# Tuning a nanobody against a DUF503 protein

The target is a DUF503 domain-containing protein from Coprothermobacter.

Target sequence: MFVGSLRLKLLINGSRTLKDKRQVVRSILDTVRSRRNVAAAEVGSLDNTSVAELGFATVNGQMNKVRESVDWIVNFIQDNYDLEILEQEITVY

Starting nanobody, numbered sequentially: QVQLQESGGGLVQPGGSLRLSCSASGSLSSMNTLGWYRQALGKQRELVANIYSKGVTMYIDSVKGRFTISRDNAKNMVYLQMNSLKPEDTAVYFCNAQYFDDDDSDNYEEYWGQGTQVTVSS

All structures and outcomes here are computed predictions, untested by experiment.

## 1. T33→D, F100→Y, D103→A

Q: What is the net effect of T33→D, F100→Y and D103→A on the starting binder?

A: A large predicted loss in binding. The model cannot place this design reliably. In the parent, CDR1's T33 hydrogen-bonds to target N75, while in CDR3, F100 rests against target E68, D71 and W72 and D103 forms a salt bridge with target R35. Alanine cannot keep that bridge, and aspartate at 33 may be repelled by the acidic target helix.

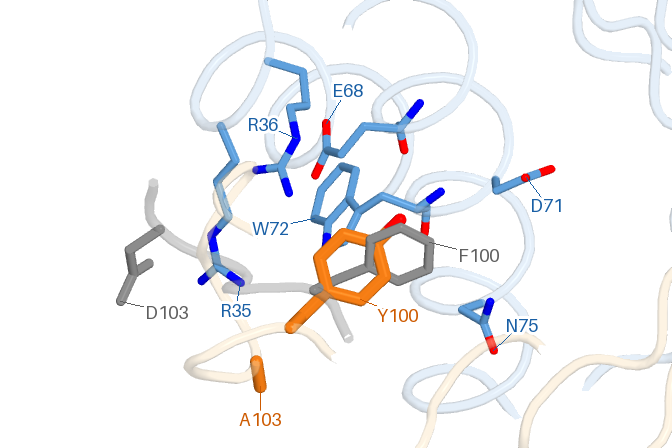
F100→Y and D103→A overlaid on the parent's pose near target R35, E68, D71 and W72, with old side chains gray, new ones orange and target residues blue. In every panel, a dashed line is a polar contact in that particular model; some don't hold up in repeat predictions, and the text doesn't count them.

## 2. F100→K, D106→E

Q: Where does a design with F100→K and D106→E stand relative to the parent?

A: Far behind in predicted binding, with no dependable pose. Lysine might seem suited to target E68 and D71, but it gives up the ring that lies against target W72. Glutamate keeps the charge that binder D106 pairs with target K65, at a longer reach. Either CDR3 mutation could be responsible.

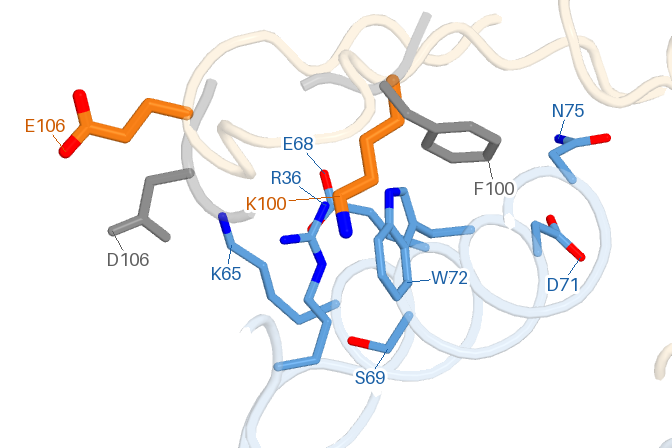
F100→K and D106→E near target K65, E68, D71 and W72.

## 3. D101→E, D103→L

Q: Are D101→E and D103→L worth making?

A: Probably not; binding is predicted to fall sharply, and the pose becomes uncertain. Binder D101 hydrogen-bonds to target R36 through its backbone, which glutamate could do in principle. Leucine at 103, however, cannot pair with target R35. Losing that charge is a plausible cost shared with design 1, though neither design isolates it.

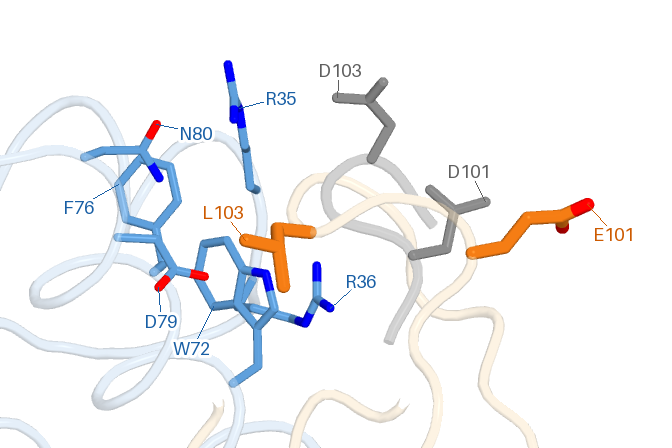
D101→E and D103→L overlaid on the parent's pose near target R35 and R36.

## 4. D102→L, S105→P

Q: Do D102→L and S105→P strengthen or weaken binding?

A: They are predicted to weaken it greatly. No reliable complex emerges. In the parent, D102 hydrogen-bonds to target W72 and, through its backbone, to target R36, which binder S105 also touches. Leucine removes a polar side chain and proline restricts the backbone, so the pair may distort this stretch of CDR3.

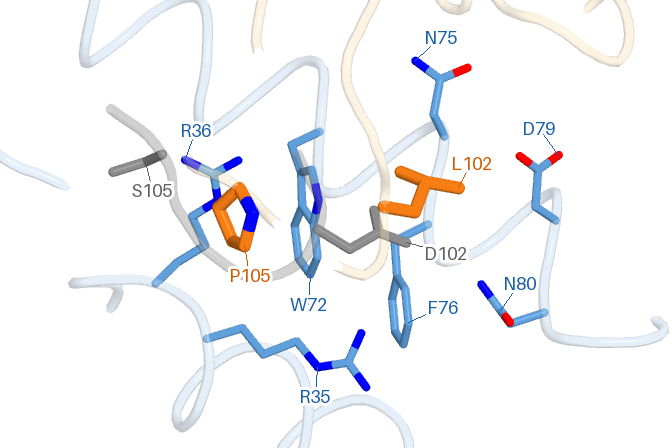
D102→L and S105→P near target R35, R36 and W72.

## 5. V56→L, F100→H

Q: What do V56→L and F100→H do to binding overall?

A: They bring a large predicted gain. H100 keeps phenylalanine's contacts with target E68, D71 and W72 and adds a hydrogen bond to E68. A compact, polar ring seems to suit this mix of acidic and aromatic neighbors.

In CDR2, valine touches target Q78, whereas the longer leucine reaches hydrophobic I85 on a target strand. Binder T33 and Q98 also settle against target D71 and R67, respectively. The two mutations share the credit, and this design becomes the parent.

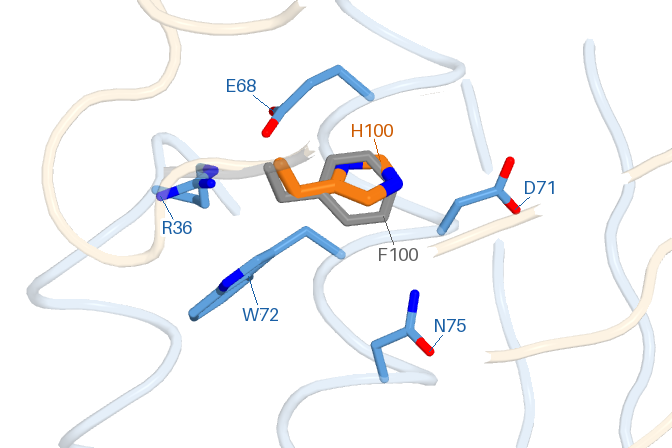
F100→H beside target E68, D71 and W72.

## 6. K54→R, M58→L, Y59→W

Q: How does a design with K54→R, M58→L and Y59→W compare with the new parent?

A: It falls behind in predicted binding. In CDR2, R54 stays against target Q78 and D79, exchanging lysine's hydrogen bond to the D79 backbone for a salt bridge. L58 touches target Q88 and I90 as methionine does, and neither residue at 59 makes a lasting contact. These contacts do not explain the decline.

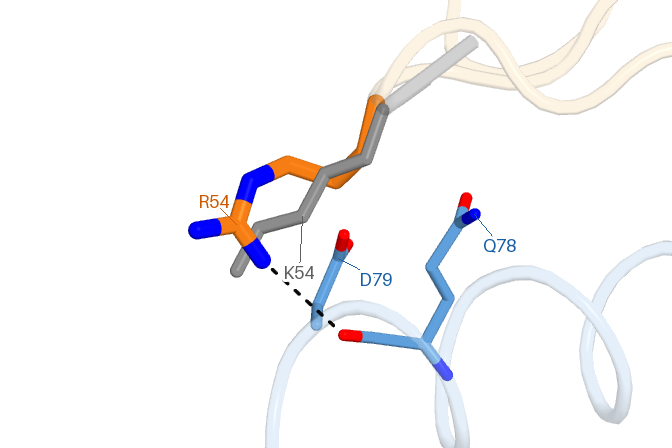
K54→R beside target Q78 and D79.

## 7. T33→V, Q98→A, D102→L

Q: Is it worth trying T33→V, Q98→A and D102→L together?

A: Probably not; a steep drop in binding is expected. V33 still touches target D71 but lacks threonine's hydrogen bond to target N75. In CDR3, A98 loses glutamine's contact with target R67 and its bond to D71. L102 lies against target W72 and D79 and bonds to W72 through its backbone, but lets go of target R36.

Binder N32 and S53 also lose their hydrogen bonds to N75. New bonds from binder Y37 and K54 apparently cannot make up for this loosened hold on the helix.

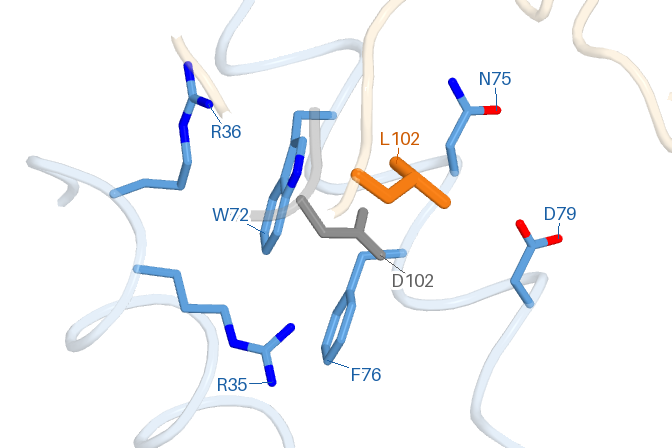
D102→L near target R36, W72 and D79.

## 8. N32→T, D106→V

Q: Is binding stronger or weaker with N32→T and D106→V?

A: Much weaker, by prediction. In CDR1, T32 preserves the backbone hydrogen bond to target N75. V106 loses aspartate's salt bridge with target K65 and finds no steady replacement, while binder S105 slips off target R36. The missing charge is the likelier cause, although it is not tested alone.

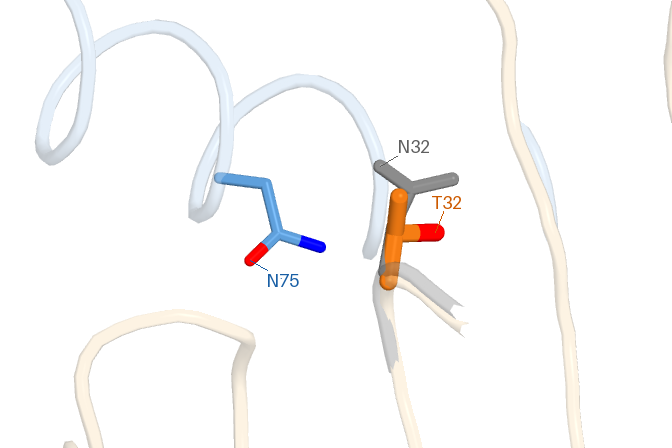
N32→T beside target N75.

## 9. N32→A, Y52→R, M58→T

Q: What is the net result of N32→A, Y52→R and M58→T?

A: A large predicted loss in binding, with no convincing placement. Binder N32 bonds through its backbone, so alanine might be tolerated there. The CDR2 mutations look more disruptive. Arginine removes the tyrosine ring that covers target D71, V74 and N75 in the starting design, and threonine may be too short to replace methionine against target Q88 and I90.

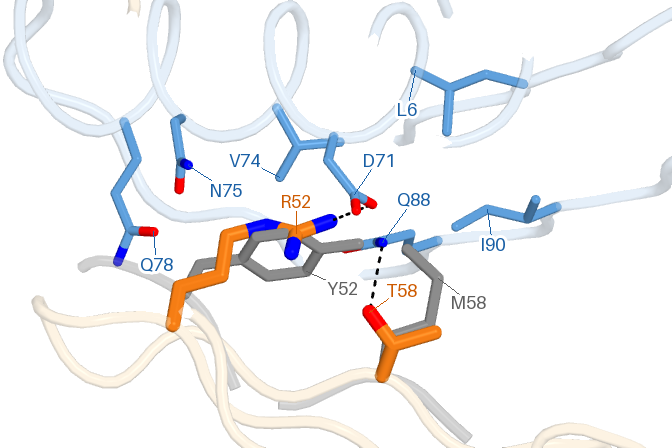
Y52→R and M58→T near target D71, V74, N75, Q88 and I90.

## 10. Y59→W, Q98→A

Q: Where do Y59→W and Q98→A leave the binder relative to the parent?

A: Ahead in predicted binding. W59 grazes target Q88 and I90, where tyrosine has no lasting contact. A98 gives up the hydrogen bond to target D71 and only brushes target R67.

The new contacts come mostly from the binder's framework: Y37 hydrogen-bonds to R67, Q44 meets target F2 and L47 meets I90, while binder K54 leaves target Q78. The Y37 bond also accompanies Q98→A in design 7, so the smaller residue may let the framework approach. Both mutations have appeared in losing combinations, yet together they carry forward.

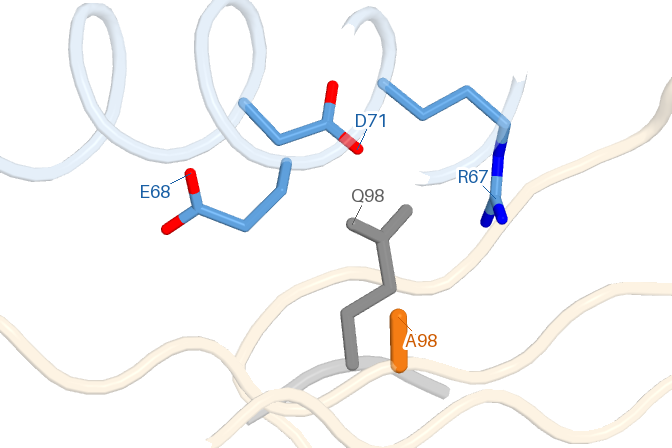
Q98→A near target R67, E68 and D71.

## 11. L56→F, S105→H

Q: Would L56→F and S105→H pay off?

A: Probably not; predicted binding falls a long way. Leucine touches target Q78 in this parent, while phenylalanine spreads across target V74, Q78, I85 and Q88. H105 keeps serine's contact with target R36.

Despite some further gains elsewhere, binder Y37 loses its bond to target R67, and binder L47 loses both its packing and its backbone pairing with target V92. The added bulk may tilt the framework away.

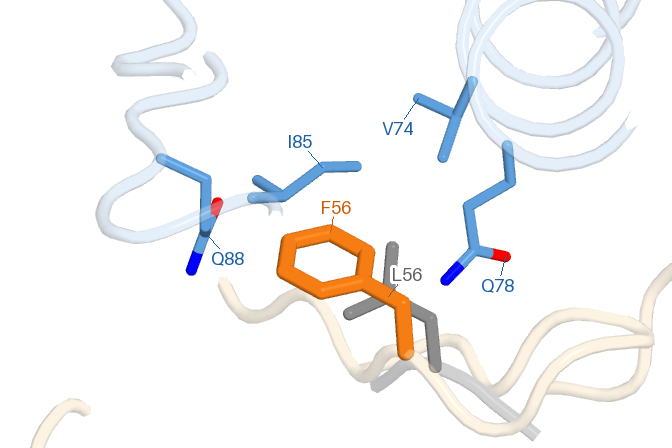
L56→F among target V74, Q78, I85 and Q88.

## 12. S53→T, M58→S, D101→Q

Q: Do S53→T, M58→S and D101→Q tighten or loosen binding?

A: They are predicted to loosen it greatly, leaving the pose unresolved. Binder M58 now sits against target L6, V74, Q88 and I90, a largely hydrophobic patch that serine is probably too small and polar to fill. Threonine could crowd the hydrogen bonds from CDR2's S53 to target N75, and glutamine at 101 could alter the backbone that meets target R36.

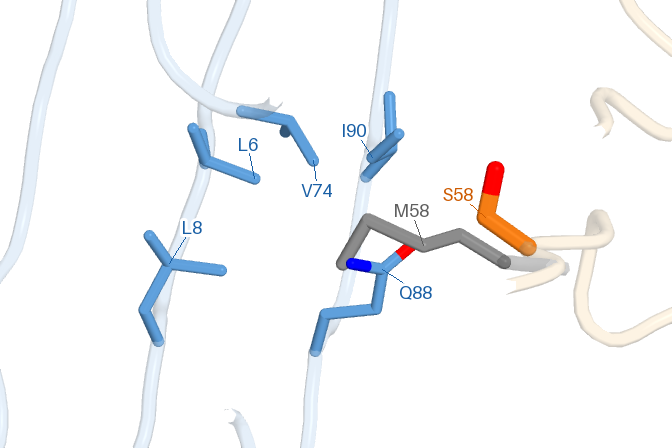
M58→S near target L6, V74, Q88 and I90.

## 13. T33→V, M58→L, E110→D

Q: What is the combined effect of T33→V, M58→L and E110→D?

A: A net gain in predicted binding. In CDR3, D110 keeps glutamate's salt bridge with target R67 and adds a hydrogen bond to target N64, suggesting that the shorter acid fits well. L58 leaves target L6 but still covers target V74, Q88 and I90.

V33 stays against target D71 without threonine's bond to target N75, and binder D102 loses its backbone bond to target R36. Which mutation outweighs those losses is not established. All three pass into the parent.

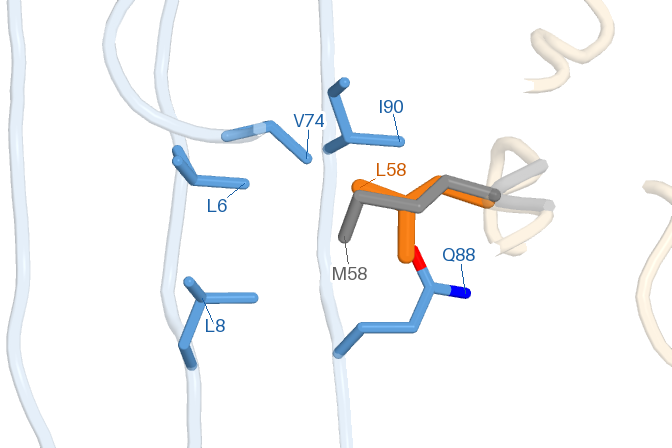
M58→L near target L6, V74, Q88 and I90.

## 14. Y52→I, H100→I

Q: How does a design carrying Y52→I and H100→I rank against the parent?

A: Far lower in predicted binding, without a trustworthy pose. In this parent, Y52 lies on target V74 and N75, while H100 touches target D71, W72 and N75 and hydrogen-bonds to N75. Isoleucine offers neither a flat ring nor a polar group, so it probably fits this helix face poorly at one or both positions.

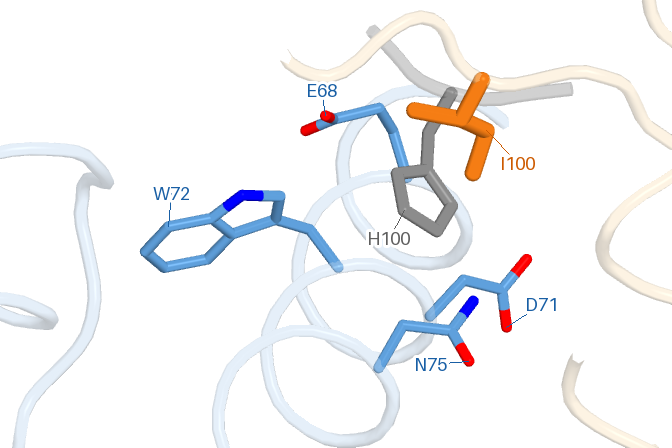
H100→I overlaid on the parent's pose near target D71, W72 and N75.

## 15. L58→I, A98→P

Q: Is there a case for L58→I and A98→P?

A: Probably not; binding is expected to drop sharply, and the model settles on no clear arrangement. Isoleucine branches closer to the backbone than leucine, which may spoil the fit against target V74, Q88 and I90. Binder A98 only skims target R67 and D71, so any harm from proline more likely comes from disturbing the base of CDR3.

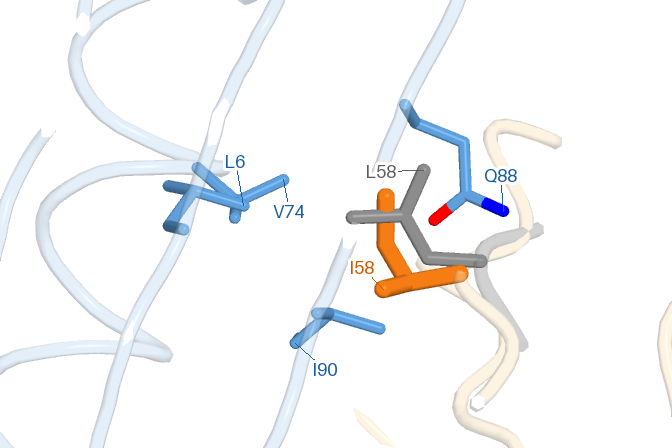
L58→I overlaid on the parent's pose near target V74, Q88 and I90.

## 16. Y108→Q, D110→Q

Q: Will Y108→Q and D110→Q strengthen or weaken binding?

A: They are predicted to weaken it substantially. CDR3's Y108 lies across target N64, R67 and E68 and hydrogen-bonds to R67 and target D71; glutamine retains only the E68 contact. Q110 still bonds to N64 and R67, but cannot form a salt bridge. Binder H100 gains a bond to D71 while binder N32 loses its bond to target N75. The weaker hold around R67 probably matters most.

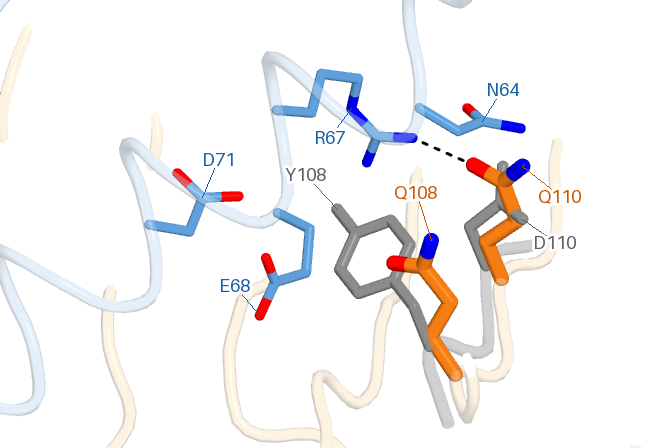
Y108→Q and D110→Q near target N64, R67, E68 and D71.

## What this target wants

Design 13 is the best overall, with a confidently modelled interface and predicted binding far better than the start. It carries T33→V, V56→L, M58→L, Y59→W, Q98→A, F100→H and E110→D.

Final sequence: QVQLQESGGGLVQPGGSLRLSCSASGSLSSMNVLGWYRQALGKQRELVANIYSKGLTLWIDSVKGRFTISRDNAKNMVYLQMNSLKPEDTAVYFCNAAYHDDDDSDNYEDYWGQGTQVTVSS

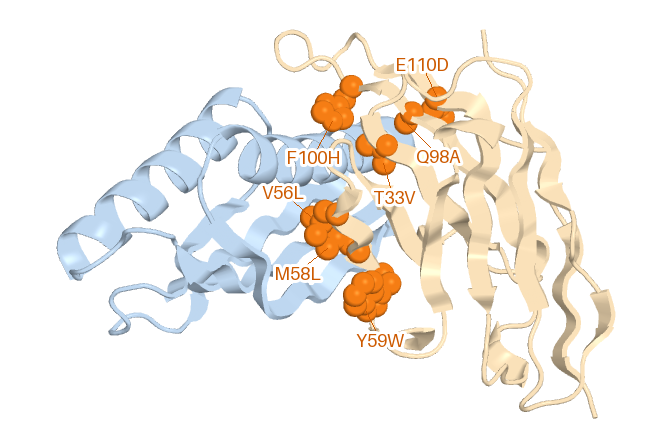
The final complex, with the target pale blue, the binder pale orange and side chains that differ from the start as orange spheres.

Mutations always come in groups here, so preferences at single positions are inferences. Along the target helix from M63 to D79, the predictions favor rings and hydrogen-bonding groups: binder Y52 against V74 and N75, H100 against D71, W72 and N75, and Y108 across N64, R67 and E68. Target N75 also bonds to binder S53 and the backbone of binder N32.

They favor complementary charges too, with binder D102 at target R35, D106 at K65, D110 at R67 and K54 at D79. Against the target's strands, they favor medium-sized hydrophobic side chains: binder L56 at I85, L58 at I90, and framework L47 at I90 and V92. A small residue at binder position 98 may help the framework make contact.

The predictions argue against combinations that neutralize CDR3's interacting acids, put proline at binder position 98 or 105, or remove the rings at 52, 100 or 108. They also disfavor those with a bulky ring at 56, or a small polar or beta-branched residue at 58.